Scientist: A glycine, with no side chain at all, sits among aromatic and acidic residues at this site on a PqqD family protein from Bacillales.

The target sequence is MEATIYKHDINFRVRNIANQKILLGNGEAFQLNETGYLIWESIDGTKDLKTILGIIMDSYESTEEVAKNDLINFINFLLEIKAIKEV

The starting nanobody is QVQLVETGGGLVQAGGSLRLSCATSGFISGVYTRGWYRQAPGKERELVASIRSFLAPTYADSVKGRFTISRDNAKNTISLEMNSLKPDDTAVYYCNIVLFGGGRENNWGQGTQVTVSS

Predicted starting complex, target first:
């Protein structure tokens, strides 16, 4: 899990609409918060989840255990909607 | 099994404010959505507000601009700040979770009563 690397699916992108970061694809739209956008931008086909967790710990006010669980839940969400895939 | 306990309800005059809190026991793997629900007498339980990790919160139309859901990530608790309360907001308020795969925590708590007087 932590060593897995993901990349964006070609059918999804983030657009800045009315100063909000909106993840769009496959007829769906989801507003990302600030940390969610940071995670999305960090999923670039080169960083594993351990690396991404380290990036968000600088700004995410939480314990590492909670942050890791939240990151895994968000990754599972992105996989469920097919916004990301394994490299 | 996770236990959910709601607190913060009470009697308040119209236009007033309350803050509800939801305590959860332990970590829950696979949480898709955390939410506040309410049920008025003779009505079905309805979703009021929800929050997912790293997404913006969503709200029922009837409470937009008046209610704010938030999560304390360190304590893994959620809160509902309710402002500009109306008599129609009178209900028992519940928190709950939805798991990936559509599962829901099966044991609704007792909830917390909110009564808004005119």
């Amino acid at each position: 899990m932590e060593a897995t690397i993901y990349k964006h699916d070609i059918n999804f992108r983030v657009r800045n609409i009315a100063n909000q970061k909106i993840l769009l694809g496959n007829g769906e739209a989801f507003q990302l918060n600030e940390t969610g956008y940071l995670i999305w931008e960090s999923i670039d086909g080169t960083k594993d989840l351990k690396t991404i967790l380290g990036i968000i710990m600088d700004s995410y006010e939480s314990t590492e255990e909670v942050a890791k669980n939240d990151l895994i839940n968000f990754i599972n969400f992105l996989l469920e909607i097919k916004a990301i895939k394994e490299v | 099994q996770v236990q959910l306990v709601e607190t913060g309800g009470g009697l308040v005059q119209a236009g007033g404010s309350l803050r509800l809190s939801c305590a959860t026991s332990g970590f829950i793997s696979g949480v898709y959505t955390r939410g506040w629900y309410r049920q008025a007498p003779g009505k079905e339980r309805e979703l009021v507000a929800s929050i997912r990790s790293f997404l913006a919160p969503t709200y029922a139309d009837s409470v937009k601009g008046r209610f704010t859901i938030s999560r304390d990530n360190a304590k893994n608790t959620i809160s509902l700040e309710m402002n500009s309360l109306k008599p129609d907001d009178t209900a028992v308020y519940y928190c709950n979770i939805v798991l990936f795969g559509g599962g829901r925590e099966n044991n609704w708590g007792q909830g917390t009563q909110v009564t808004v007087s005119s």

Colleague: All structures and binding effects here are computed, and none has been tested experimentally. Numbering runs sequentially along each chain, without an antibody scheme. That glycine is the target's Gly36, in a helix.

Scientist: Round one is F54G, in the binder's CDR2. Is it beneficial, detrimental or neutral?

Colleague: Detrimental, by prediction. Phe54 lies against the target's Thr35, Gly36, Ile39, Tyr60, Asp70 and Phe74. Glycine keeps the backbone hydrogen bond to target Asn33 but gives up that packing, probably leaving a largely nonpolar pocket empty.

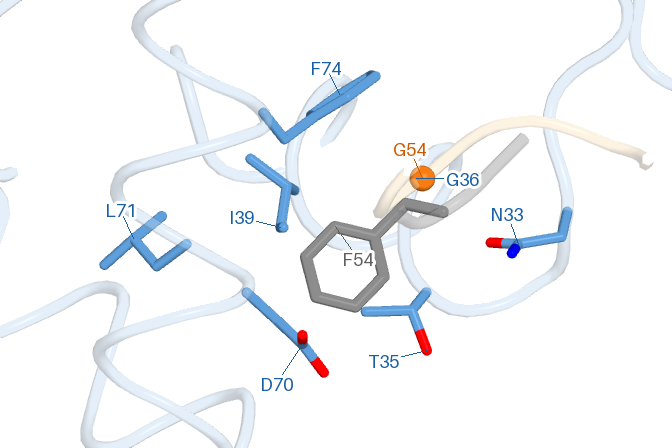
F54G is shown near target Gly36, Ile39 and Phe74, with the old side chain gray, the new residue orange and the target blue. These views use one predicted model apiece and draw its polar contacts as dashes; a bond that most other predictions lack is treated as absent in the text.

Scientist: Is binding preserved, improved or reduced by S29K with Y32N, in CDR1?

Colleague: Preserved, in the models. Old and new residues alike only graze the target, position 29 at Asn69 and position 32 at Glu80, so little seems to be at stake. The starting design remains the current lead.

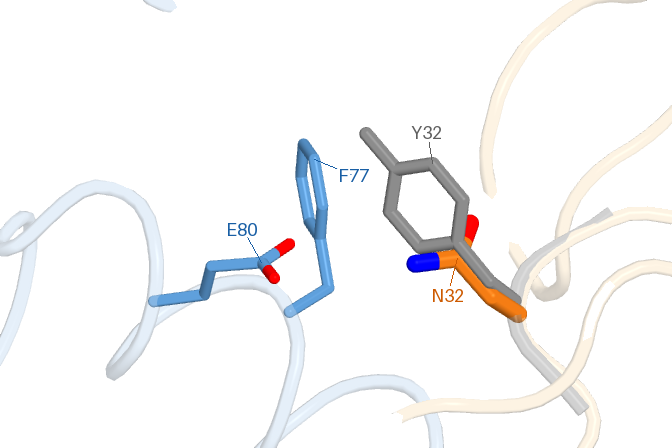
Y32N is shown with target Phe77 and Glu80.

Scientist: Would you expect F54Y to loosen the binder's hold?

Colleague: Yes, the predicted hold loosens. Tyrosine keeps the backbone bond but leaves most of the pocket, resting instead on target Asn73, Phe74 and Phe77. Its hydroxyl may be hard to bury, and new backbone hydrogen bonds elsewhere do not compensate.

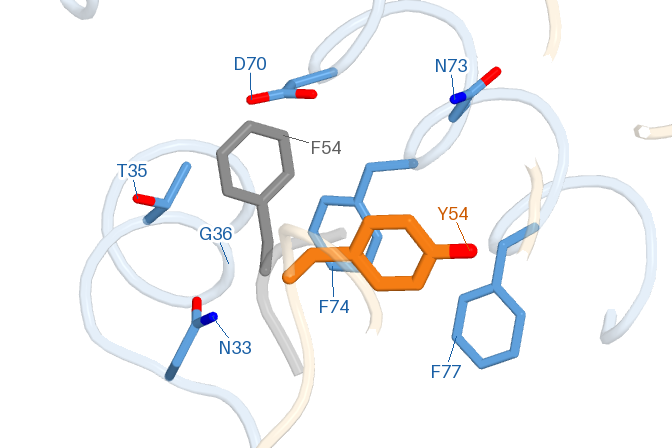
F54Y is shown with target Gly36, Asn73, Phe74 and Phe77.

Scientist: What do R52M and A56V, both in CDR2, do to binding?

Colleague: They enhance predicted binding, and this becomes the current lead. Arg52 only skims target Phe30 and Phe77, whereas Met52 settles against Phe77. Val56 keeps alanine's backbone bond and packing with target Gln31 and also reaches Asn33. Binder Leu55 trades target Phe74 for Phe30. Added nonpolar contact plausibly helps, but neither mutation can take the credit alone.

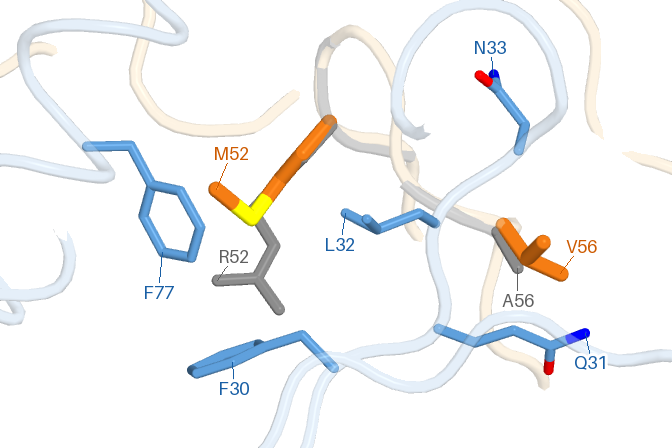
R52M and A56V are shown with target Phe30, Gln31, Asn33 and Phe77.

Scientist: How would you label F54G on this new lead?

Colleague: Strongly detrimental, as modeled. The pocket packing disappears and the binder shifts. Its Val31 now meets target Asn76 and Phe77, but hydrogen bonds break between binder Gly30 and target Asn73, and between the binder's own framework Asn73 and target Tyr60. The ring seems to help position the whole binder.

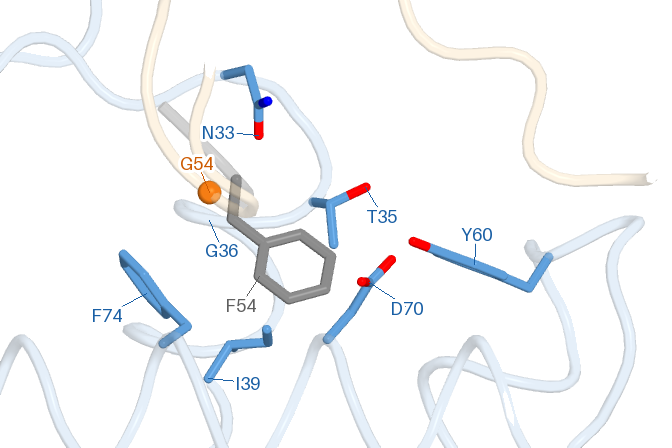
F54G is shown with target Gly36, Ile39, Tyr60 and Phe74.

Scientist: Is binding preserved, improved or reduced when F54G comes with T33S, in CDR1?

Colleague: Predicted binding is reduced. Binder position 33 makes no lasting target contact as threonine or serine, and Gly54 again vacates the pocket. Binder Leu55 gains a backbone bond to target Asn33, though the contacts do not clearly explain why this drop is smaller than the previous one.

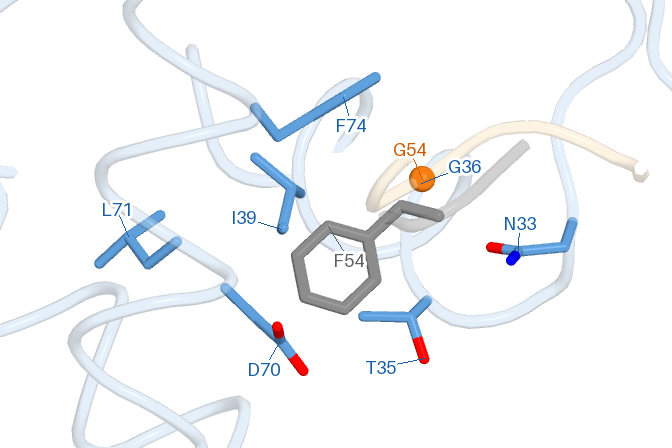
F54G is shown with target Thr35, Gly36, Ile39 and Phe74.

Scientist: Would F54G together with R104H, in CDR3, loosen the hold?

Colleague: Yes, it is expected to loosen. The pocket empties, the binder shifts, and His104 loses the salt bridge that Arg104 makes with target Glu80. Since F54G is harmful by itself, this says little about histidine.

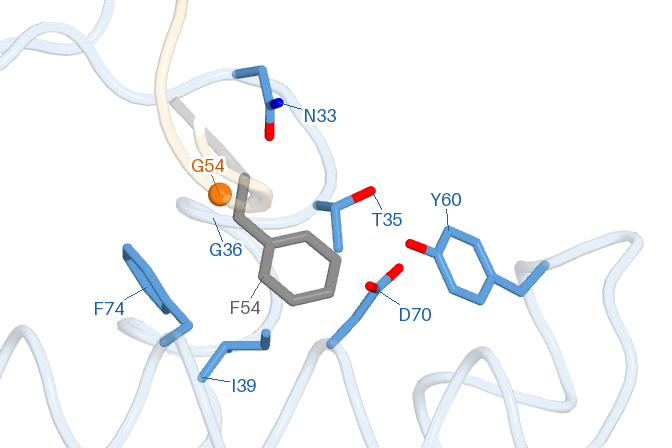
F54G is shown with target Asn33, Gly36, Tyr60 and Phe74.

Scientist: Explain what S53L does, in CDR2.

Colleague: It impairs modeled binding. Both serine and leucine touch target Asp70, so the contacts give no clear reason. A bulky, greasy side chain may suit that carboxylate less well than a small polar one.

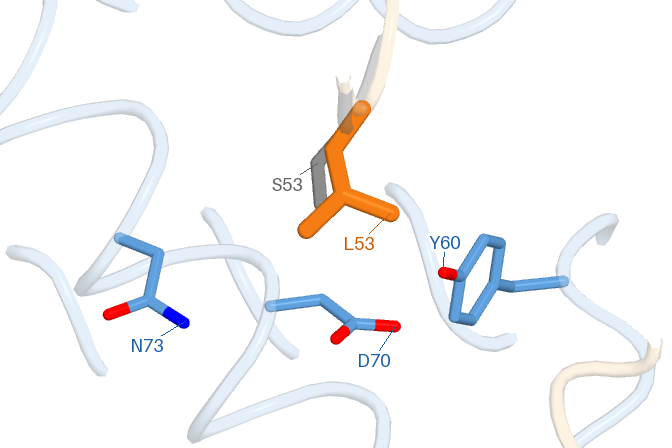
S53L is shown with target Tyr60, Asp70 and Asn73.

Scientist: Choose a label for F54M.

Colleague: Detrimental, the prediction says. Methionine reaches the same target residues as phenylalanine, yet the hydrogen bonds from binder Gly30 to target Asn73 and from binder Asn73 to target Tyr60 disappear. A flexible chain may brace the interface less well than a rigid, flat ring.

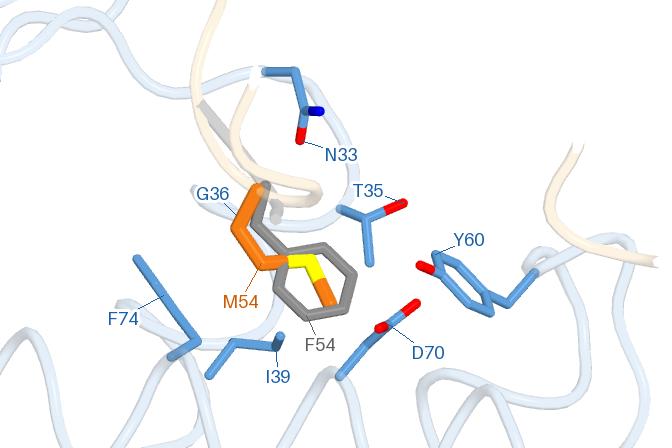
F54M is shown with target Gly36, Ile39, Tyr60 and Phe74.

Scientist: Does S53G preserve, improve or reduce binding?

Colleague: It reduces computed binding. Glycine loses serine's contact with target Asp70 and only brushes Phe74; it may also make the loop floppier. With leucine faring poorly too, serine appears to offer a suitable size and polarity.

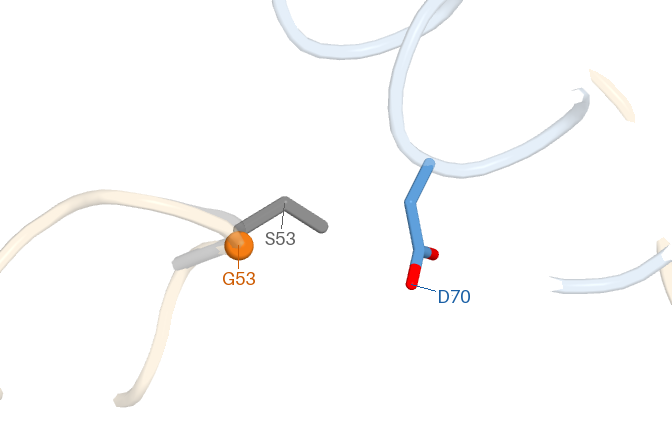
S53G is shown with target Asp70.

Scientist: Would you expect F54L to weaken the grip?

Colleague: Yes, the predicted grip weakens greatly. Leucine keeps the backbone bond and part of the packing but misses target Ile39 and Tyr60. The hydrogen bonds lost with methionine go here too. Being hydrophobic is apparently not enough; reach and shape seem to matter.

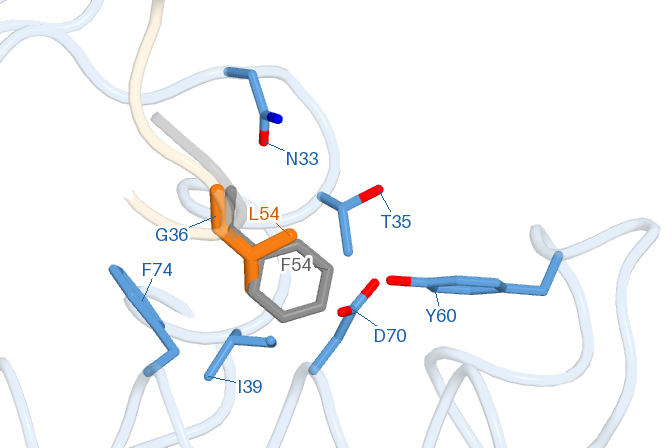
F54L is shown with target Gly36, Ile39, Tyr60 and Phe74.

Scientist: What does Y32R do, in CDR1?

Colleague: It enhances predicted binding and is carried forward in the current lead. Tyr32 only grazes target Phe77 and Glu80, while Arg32 lies against Glu80 and forms a salt bridge with it. Length and positive charge probably explain the gain, which fits the lack of benefit when short, neutral asparagine appears here alongside S29K.

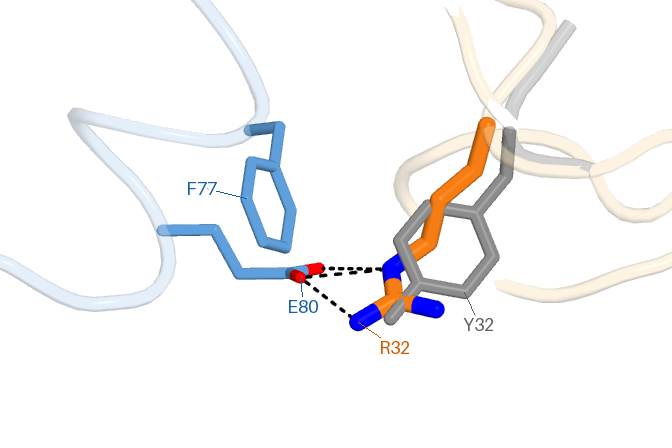
Y32R is shown with target Phe77 and Glu80.

Scientist: Which label fits F27Y in CDR1 with F100Y in CDR3?

Colleague: Detrimental, in the models. Tyr27 loses phenylalanine's contact with target Glu65. Tyr100 hydrogen bonds to the backbone of target Asn73 and Phe77 but loses contact with Glu80. Binder Ile28 and Gly30 also lose their backbone bonds to target Asn69 and Asn73. The losses seem to outweigh the new bonds, though neither mutation is isolated.

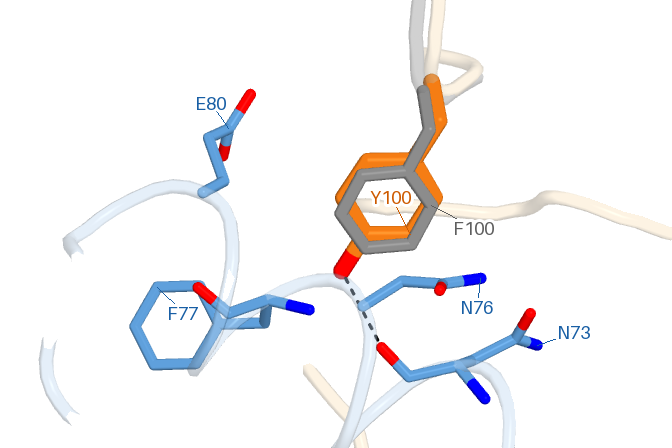
F100Y is shown with target Asn73, Asn76, Phe77 and Glu80.

Scientist: Is binding preserved, improved or reduced following S53R with F54I?

Colleague: Sharply reduced, by prediction. The binder's placement becomes too uncertain to describe new contacts. The pair replaces both the serine beside target Asp70 and the ring in the pocket, and either or both could be responsible.

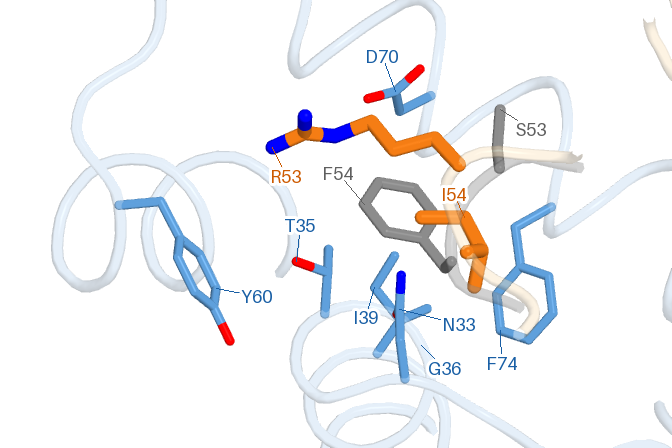
S53R and F54I are shown with target Gly36, Tyr60, Asp70 and Phe74.

Scientist: Would F27V in CDR1 with L55I in CDR2 loosen the hold?

Colleague: No, the predicted hold is about the same. Val27 loses touch with target Glu65. Leu55 contacts target Phe30, Leu32 and Phe77, whereas Ile55 contacts Phe74 and Phe77, and binder Arg32 also gains Phe77. This patch seems to accept either aliphatic shape, although opposing effects could cancel. The current lead stays.

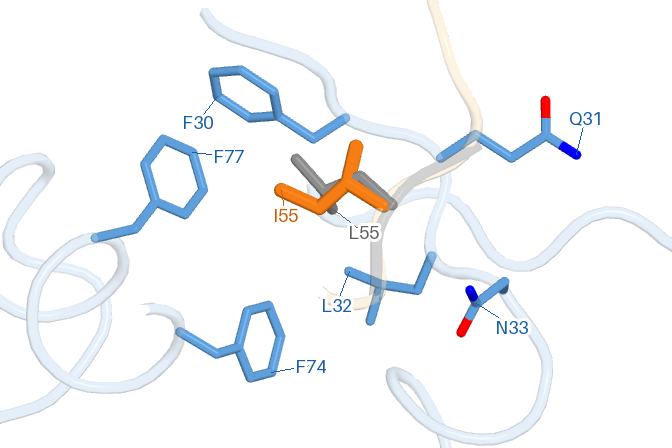
L55I is shown with target Phe30, Leu32, Phe74 and Phe77.

Scientist: Explain what R104H does on its own.

Colleague: It leaves modeled binding essentially unchanged. In this lead, neither arginine nor histidine at 104 holds a target contact, perhaps because binder Arg32 now pairs with target Glu80. Arg32 gains contact with target Phe77 while binder Ile28 and Gly30 lose their backbone bonds. The mutation is not kept.

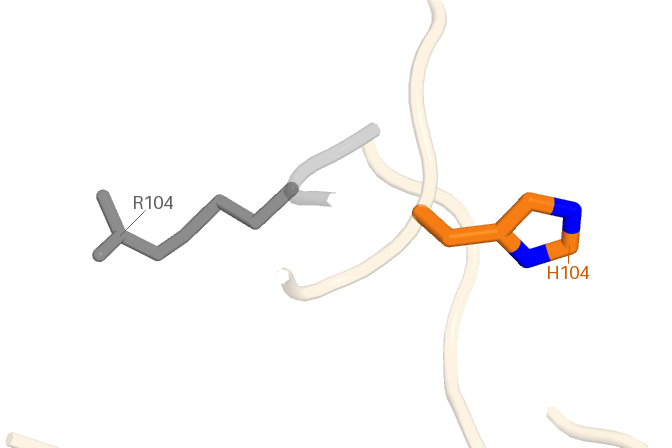
R104H is shown with no target residue near enough to draw.

Scientist: Which design comes out best overall?

Colleague: The one carrying Y32R, R52M and A56V. It is predicted to bind far better than the start, with a confidently modeled interface.

Its sequence is QVQLVETGGGLVQAGGSLRLSCATSGFISGVRTRGWYRQAPGKERELVASIMSFLVPTYADSVKGRFTISRDNAKNTISLEMNSLKPDDTAVYYCNIVLFGGGRENNWGQGTQVTVSS

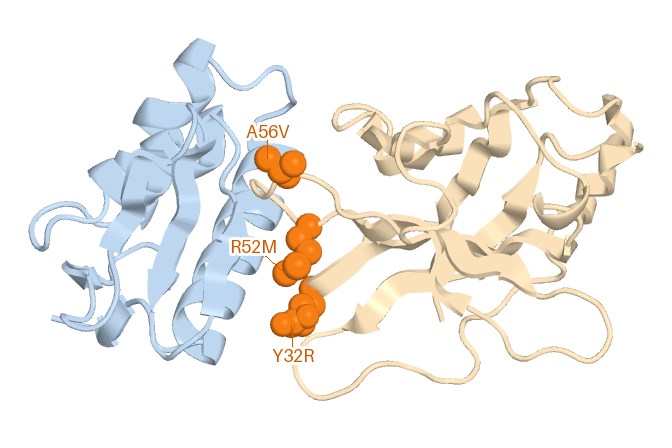
The final complex is shown with the target pale blue, the binder pale orange and the changed side chains as orange spheres.

Scientist: So what does this target want from a binder?

Colleague: Above all, the predictions favor phenylalanine at binder position 54, in the pocket around target Gly36, Ile39, Tyr60 and Phe74. Beside it they favor small, polar Ser53 against target Asp70, and nonpolar side chains at 52, 55 and 56 along target Phe77 and the Phe30 to Asn33 stretch, with Met52 and Val56 supported as a pair. Position 32 does best with arginine facing target Glu80.

The best model also keeps Phe100 against the target helix, the backbone bonds from CDR1 and CDR2, and framework Arg71 and Asn73 paired with target Asp70 and Tyr60, though these are not probed individually. Position 104 appears tolerant once Arg32 is present. The predictions argue against glycine, tyrosine, methionine or leucine at 54, glycine or leucine at 53, S53R with F54I, and tyrosines at 27 and 100 together.